Nanobody designs against UPF0235 protein A2511_10715

The binder, a nanobody, covered a surface of the bacterial UPF0235 protein A2511_10715 formed by two helical stretches and their adjoining loops. All structures and binding outcomes here were computed, and none was measured.

Target sequence: MDCLHLEKDGSITILIYVQPRSSKTAIQGFHAGALKLCTTAPPVDGKANTAITQFIAKFFGIPKSGVTLKKGDQSRHKSFSLKGLTLDQAQAALAEI

Starting nanobody: QVQLQESGGGLVQAGGSLRLSCAASGSISDFSQVGWYRQAPGKQREFVAISIAYITSYAGSVKGRFTISRDNAKNTVYLQMNSLEPEDTAVYYCNVLNSGGNYWGQGTQVTVSA

This is the structural model for those sequences.
Amino acid sequence: MDCLHLEKDGSITILIYVQPRSSKTAIQGFHAGALKLCTTAPPVDGKANTAITQFIAKFFGIPKSGVTLKKGDQSRHKSFSLKGLTLDQAQAALAEI
Amino acid sequence: QVQLQESGGGLVQAGGSLRLSCAASGSISDFSQVGWYRQAPGKQREFVAISIAYITSYAGSVKGRFTISRDNAKNTVYLQMNSLEPEDTAVYYCNVLNSGGNYWGQGTQVTVSA
């Protein structure tokens, strides 16, 4: 899975491409090896990052504290750290996207 | 703090059916993700079926034959397995995620004879 990378500490990095849309936050497939996520918030402020963090946590079924922005604070190209699940669980969650 | 117990495994001839059950100690309405995984001897654990809020996903090898479901009133997750093949022989594990953690059952053996 191109958007998922297992790190040395056992955490998983997920690559996100943010497509701003006004109606709701939702997964829209993949974009250049990243998970494409539609959002209601502008991608350039902290409210967008908070909303994406909450969406990712709910989608993977892990605590919000296990989802941390790594890169792309003000960019459409973001990466997040995931803790609390294994790589095969993360891959399974994305298998039919 | 969530305990999971699988049941319904056993020996079945190819072409047969089994239904696996996974009883949970907590309310499964709190589970954001439920799933089934399997491990055959000498192989890595592989995903079989997963249910998230909007998506049900299956491994390609079981698609069309297996169905995951849940019954919130009984706090139970199911895997209906039809048209079983010898290659489905494995220990099957129930898995759930919620805000409190990542929980696994002890597994139930499924053996499919030719």

Numbering is sequential along each chain, without an antibody scheme. At the start, the binder's CDR1 lay against target Phe60 and Gly61, CDR2 against Phe59, Ala92, Ala93 and Glu96, and CDR3 against Gly61, Leu85 and Gln89. Framework Arg45 and Lys63 formed salt bridges with target Asp88 and Glu96, respectively.

Design 1. Carrying Ile55Arg in CDR2 and Ser99Pro in CDR3, the nanobody was predicted to bind more strongly than at the start. Ile55 had only grazed the target, whereas the longer arginine packed on target Phe59 and hydrogen-bonded to the backbone of Phe59 and Ala93. Proline, like serine, just brushed target Pro63. The contacts pointed to arginine, though neither swap was tested alone. Both were kept.

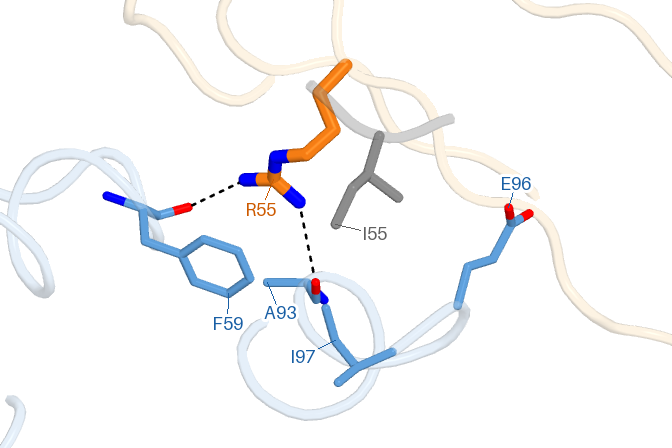
Ile55Arg near target Phe59, Ala93, Glu96 and Ile97, with the old side chain gray, the new one orange and target residues blue. Only one of the repeated predictions is pictured each time, with dashes for its possible hydrogen bonds; the discussion ignores those that don't recur across predictions.

Design 2. When the binder took on Tyr58Leu in CDR2, its predicted engagement was roughly preserved. The hydrogen bond from this position's backbone to target Glu96 disappeared, while binder Phe31 and Trp104 gained packing on target Lys58 and Gln89, perhaps compensating. Tyrosine stayed.

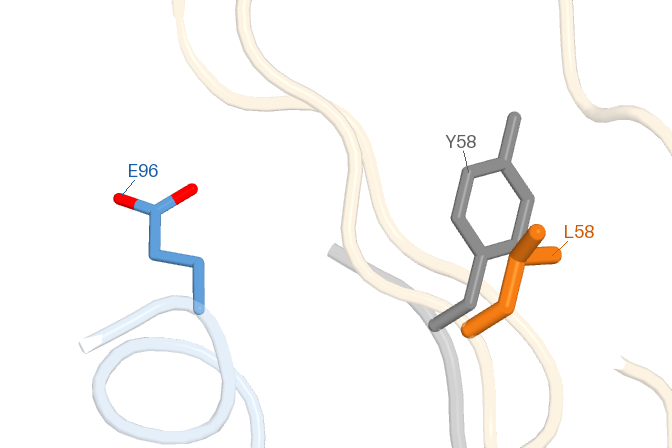
Tyr58Leu beside target Glu96.

Design 3. Incorporating Asp30Ser and Phe31Asp in CDR1 boosted predicted affinity. Phe31 had skimmed target Gly61, and neither new residue made a steady contact. Binder Trp104 gained packing on target Gln89, but it had also done so in design 2, so the contacts left the improvement unexplained. Both swaps were carried forward.

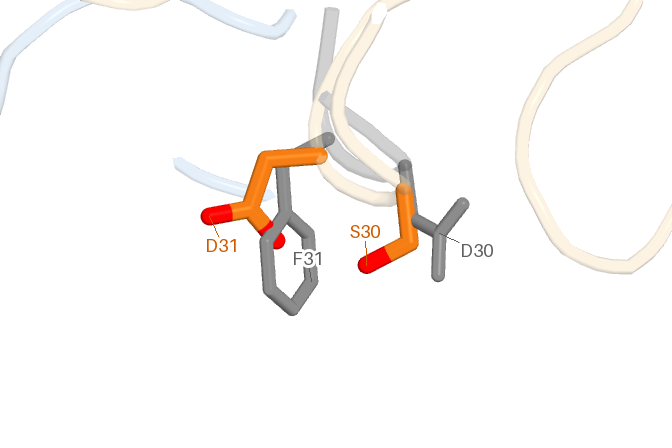
Phe31Asp and Asp30Ser, with no target residue close enough to draw.

Design 4. With Leu97Ala in CDR3, the binder was expected to grip far worse than the best design so far. Leucine had rested on target Ile62 and Leu85, and the variant could not be placed reliably on the target. A methyl group was probably too small to cover this hydrophobic patch. Leucine stayed.

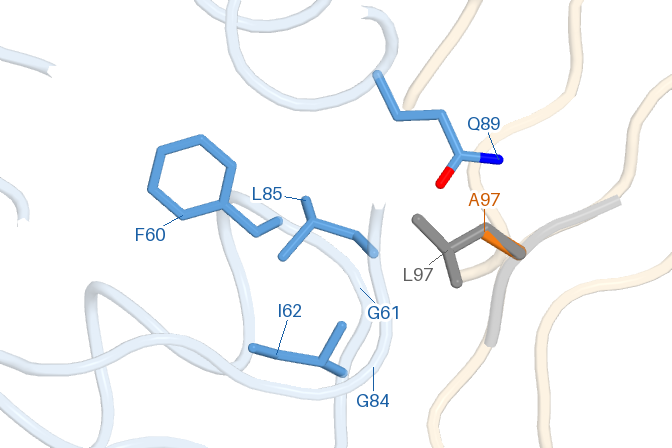
Leu97Ala near target Gly61, Ile62, Leu85 and Gln89.

Design 5. With Arg55Ile and Tyr58Phe, the modelled binder held the target much less firmly. Isoleucine lost arginine's packing on target Phe59 and its bond to the Ala93 backbone, while phenylalanine lost the bond to target Glu96. Since design 2 had tolerated that second loss, removing arginine was the likelier cause. Neither swap was kept.

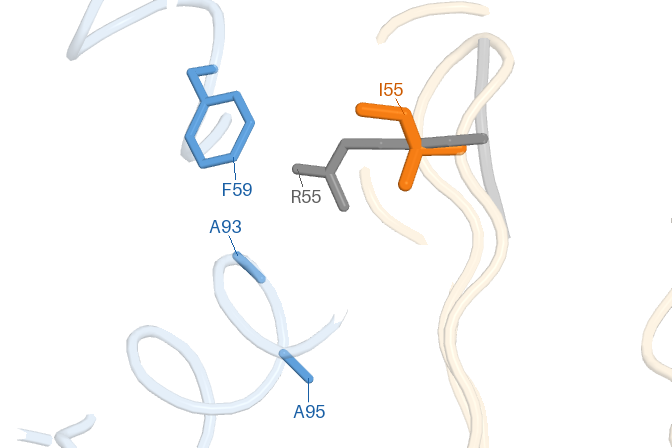
Arg55Ile near target Phe59, Ala93 and Ala95.

Design 6. Swapping in Pro99Trp left a weaker predicted binder. Proline had by now settled against target Ile62 and Pro63, but tryptophan reached only Pro63. Binder Asn98 also lost its main-chain hydrogen bond with target Gly61, suggesting that proline's rigid ring helped hold the loop in place. Proline stayed.

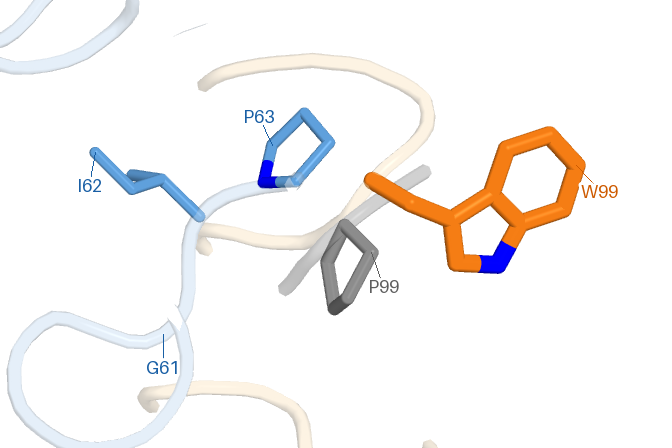
Pro99Trp beside target Gly61, Ile62 and Pro63.

Design 7. Carrying Tyr54Phe in CDR2, the nanobody was predicted to bind about as well as the best design so far. Neither ring touched the target steadily, so the hydroxyl apparently contributed little in this pose. The swap was not adopted.

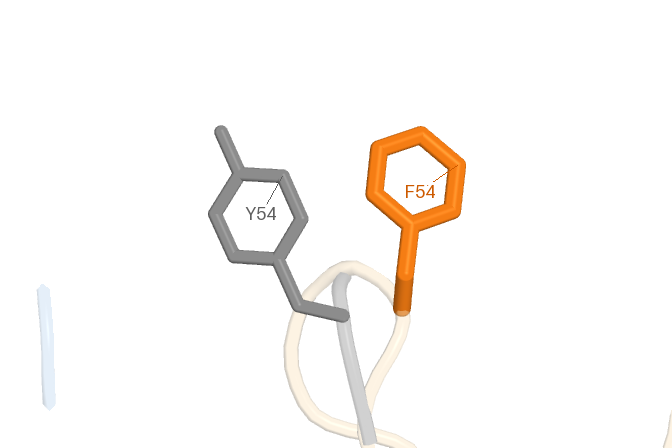
Tyr54Phe, with no target residue close enough to draw.

Design 8. When the binder took on Tyr58Asn, its predicted engagement was impaired. The backbone bond to target Glu96 gave way to a glancing contact. Leucine had lost the same bond without penalty, so that loss alone did not explain the result. Tyrosine stayed.

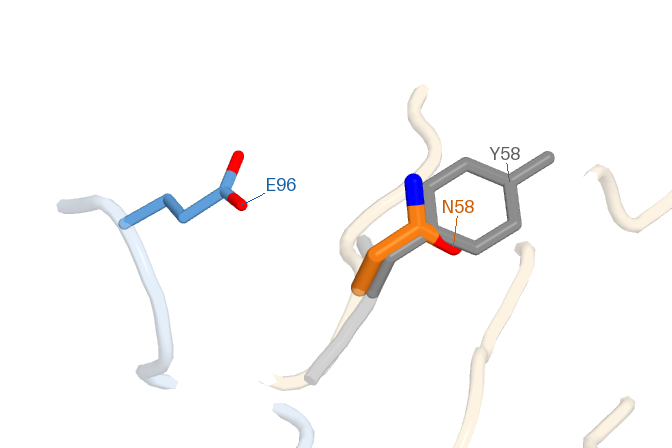
Tyr58Asn beside target Glu96.

Design 9. Incorporating Ile52Trp and Tyr58Arg, both in CDR2, reduced predicted affinity. Tryptophan retained isoleucine's packing on target Ala93 and added packing and a hydrogen bond to the backbone at Phe59. Arginine retained the backbone bond to target Glu96, but binder Lys63 lost its salt bridge to that residue, which may have outweighed the gains. Both swaps were dropped.

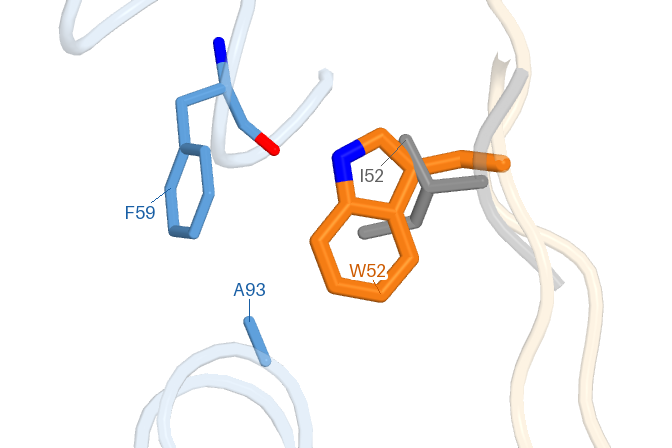
Ile52Trp near target Phe59 and Ala93.

Design 10. With Ile50Pro in CDR2 and Pro99Val, the binder was expected to grip far worse. Ile50 had covered target Ala92 and Ala93, where proline made no steady contact. Valine packed on target Pro63 and made a main-chain bond with Gly61, but lost Ile62. Binder Phe47 left target Ala95, and binder Tyr58 and Lys63 lost their bonds to Glu96, suggesting a wider disturbance. Neither swap was kept.

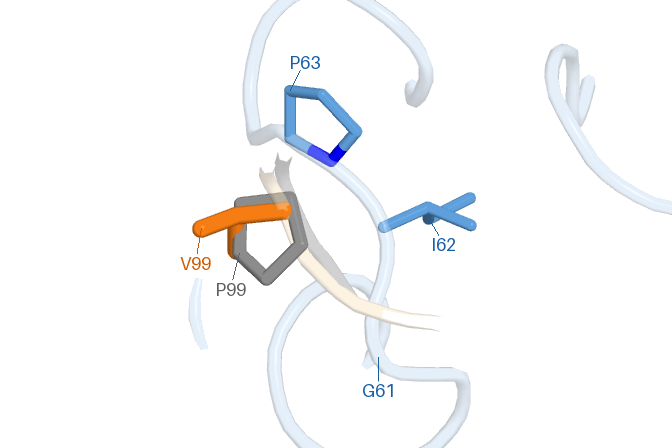
Pro99Val beside target Gly61, Ile62 and Pro63.

Design 11. With Ser57Asp in CDR2 and Pro99Val, the binder was predicted to hold much less firmly, and no dependable complex emerged. Serine had bonded to the backbone of target Ala95 and packed on Glu96, whose negative charge could repel an aspartate. Proline's packing on target Ile62 and Pro63 was also at stake, so the cause remained uncertain. Both swaps were dropped.

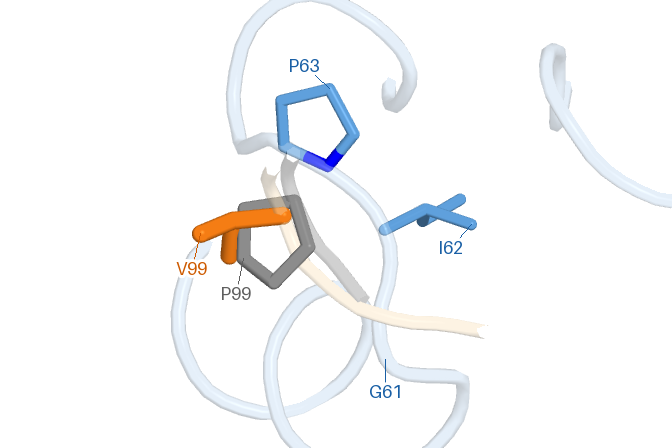
Pro99Val laid onto the earlier design's pose, beside target Gly61, Ile62 and Pro63.

Design 12. Swapping in Ile50Ala left a far weaker predicted binder. Alanine hardly reached target Ala92 and lost Ala93. Binder Tyr37, Phe47 and Tyr58 lost contacts too, despite gains at Ser57 and Leu97. The target's small alanines seemed to need a bulky hydrophobic partner to fill the space above them. Isoleucine stayed.

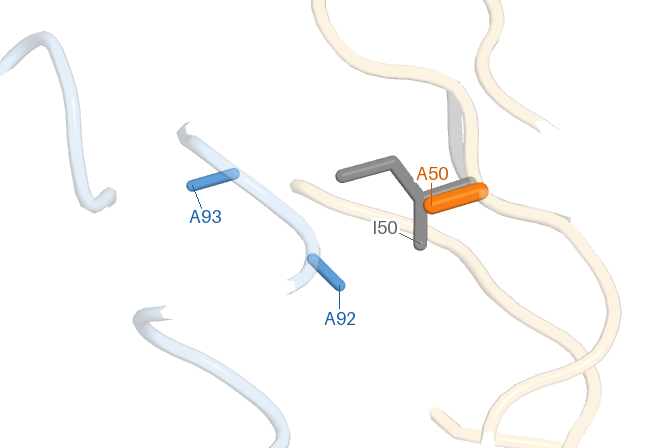
Ile50Ala opposite target Ala92 and Ala93.

Design 13. Carrying Tyr58Arg alone, the nanobody was predicted to bind more weakly. Arginine lost tyrosine's backbone bond to target Glu96, and the salt bridge from binder Lys63 broke, as in design 9. A second positive charge may have unsettled that pairing. This swap could therefore account for the earlier decline, leaving the effect of Trp52 open. Tyrosine stayed.

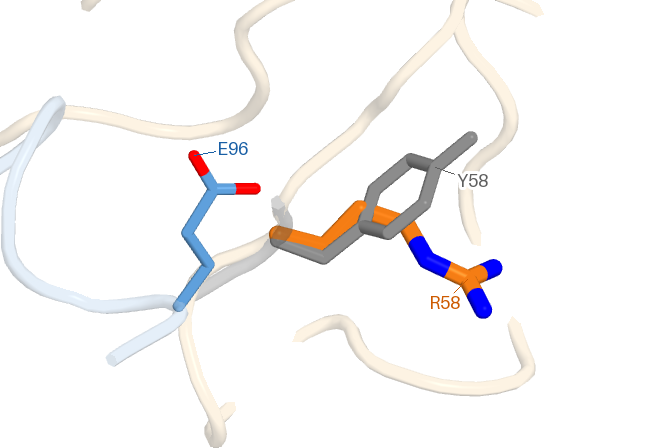
Tyr58Arg beside target Glu96.

Design 14. When the binder took on Ile52Asn, its predicted engagement was enhanced. Packing on target Ala93 was exchanged for a hydrogen bond to the Phe59 backbone, a natural partner for an amide. Binder Tyr54 now packed on target Phe55 and Lys58, and binder Asp31 on Lys58, so the smaller residue may have let the loops settle closer. This became the best design so far.

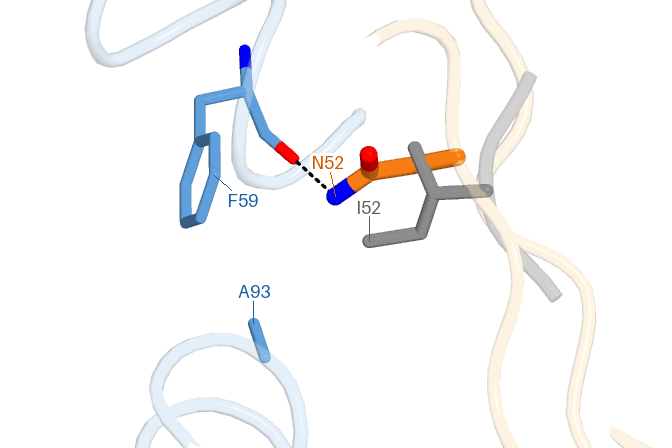
Ile52Asn near target Phe59 and Ala93.

Design 15. Incorporating Ile50Ala and Tyr54Arg sharply reduced predicted affinity. Alanine lost the packing on target Ala92 and Ala93. Arginine gave up tyrosine's contacts with target Phe55 and Phe59, and although it bonded to the backbone of target Lys58, it brought like charges together. Binder Asn52 also lost its hydrogen bond. Ile50Ala had been very costly alone, so arginine's share was unclear. Neither was kept.

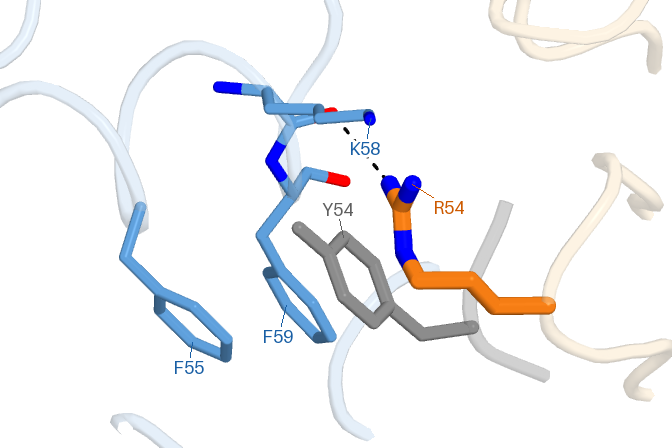
Tyr54Arg near target Phe55, Lys58 and Phe59.

Design 16. With Asn102Thr in CDR3, the binder was expected to grip far worse, and its position on the target became uncertain. Asparagine had hydrogen-bonded to target Gln89, which the shorter, branched threonine perhaps could not reach. Asparagine stayed.

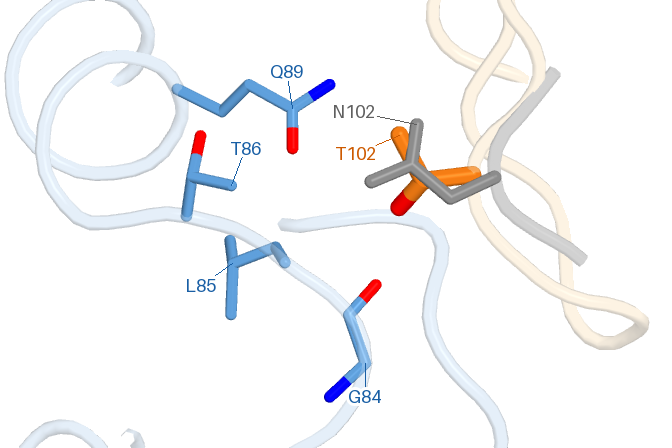
Asn102Thr laid onto the earlier design's pose, near target Gly84, Leu85, Thr86 and Gln89.

Design 17. With Leu97Ile, the modelled binder held the target more firmly. Packing moved from target Ile62 and Leu85 to Gly61 and Gln89. Binder Asn102 gained a bond to the backbone of target Gly84, and binder Ala53 packed on target Lys58. Unlike alanine, isoleucine preserved hydrophobic bulk, and its different branching may have seated CDR3 better. The swap was kept.

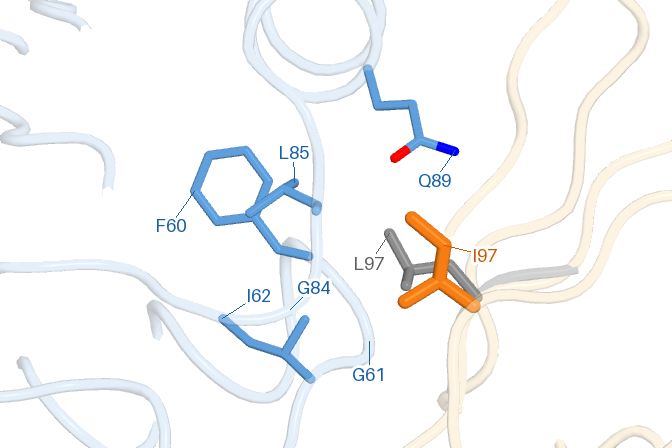
Leu97Ile near target Gly61, Ile62, Gly84, Leu85 and Gln89.

Design 17 was the best overall, with a confidently modelled interface and far stronger predicted binding than the start. It carried Asp30Ser, Phe31Asp, Ile52Asn, Ile55Arg, Leu97Ile and Ser99Pro.

Final nanobody: QVQLQESGGGLVQAGGSLRLSCAASGSISSDSQVGWYRQAPGKQREFVAISNAYRTSYAGSVKGRFTISRDNAKNTVYLQMNSLEPEDTAVYYCNVINPGGNYWGQGTQVTVSA

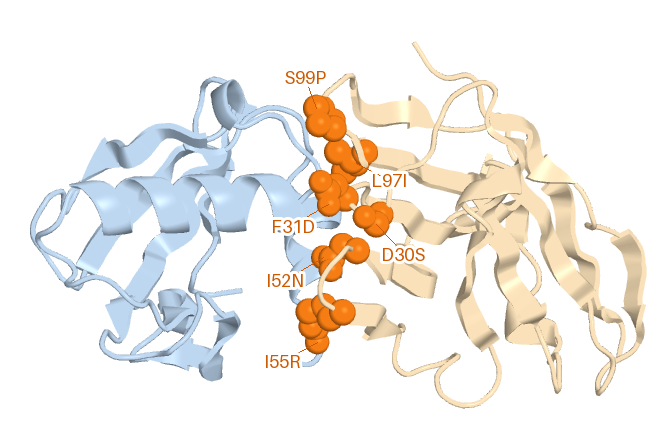
The whole final complex, target pale blue and binder pale orange, with side chains that differ from the start as orange spheres.

The predictions favored hydrophobic bulk at two binder positions: Ile50 over target Ala92, and Ile97 against target Gly61 and Gln89. They also favored hydrogen-bond donors, with binder Asn52 reaching the target backbone at Phe59 and Asn102 reaching Gly84 and Gln89. Binder Arg55, bonded to the backbone of target Ala93 and Ala95, probably helped too, though it was never isolated. Compact Pro99 suited target Pro63, and binder Tyr54 lay on target Phe55, Lys58 and Phe59. Binder Asp31, Arg45 and Lys63 supplied opposite charges for target Lys58, Asp88 and Glu96, respectively.

On the binder, the predictions argued against alanine at 50 or 97, threonine at 102, tryptophan at 99, and asparagine or arginine at 58, where leucine was tolerated. Proline at 50, valine at 99 and like charges facing target Lys58 or Glu96 were also suspect, but appeared only in paired swaps.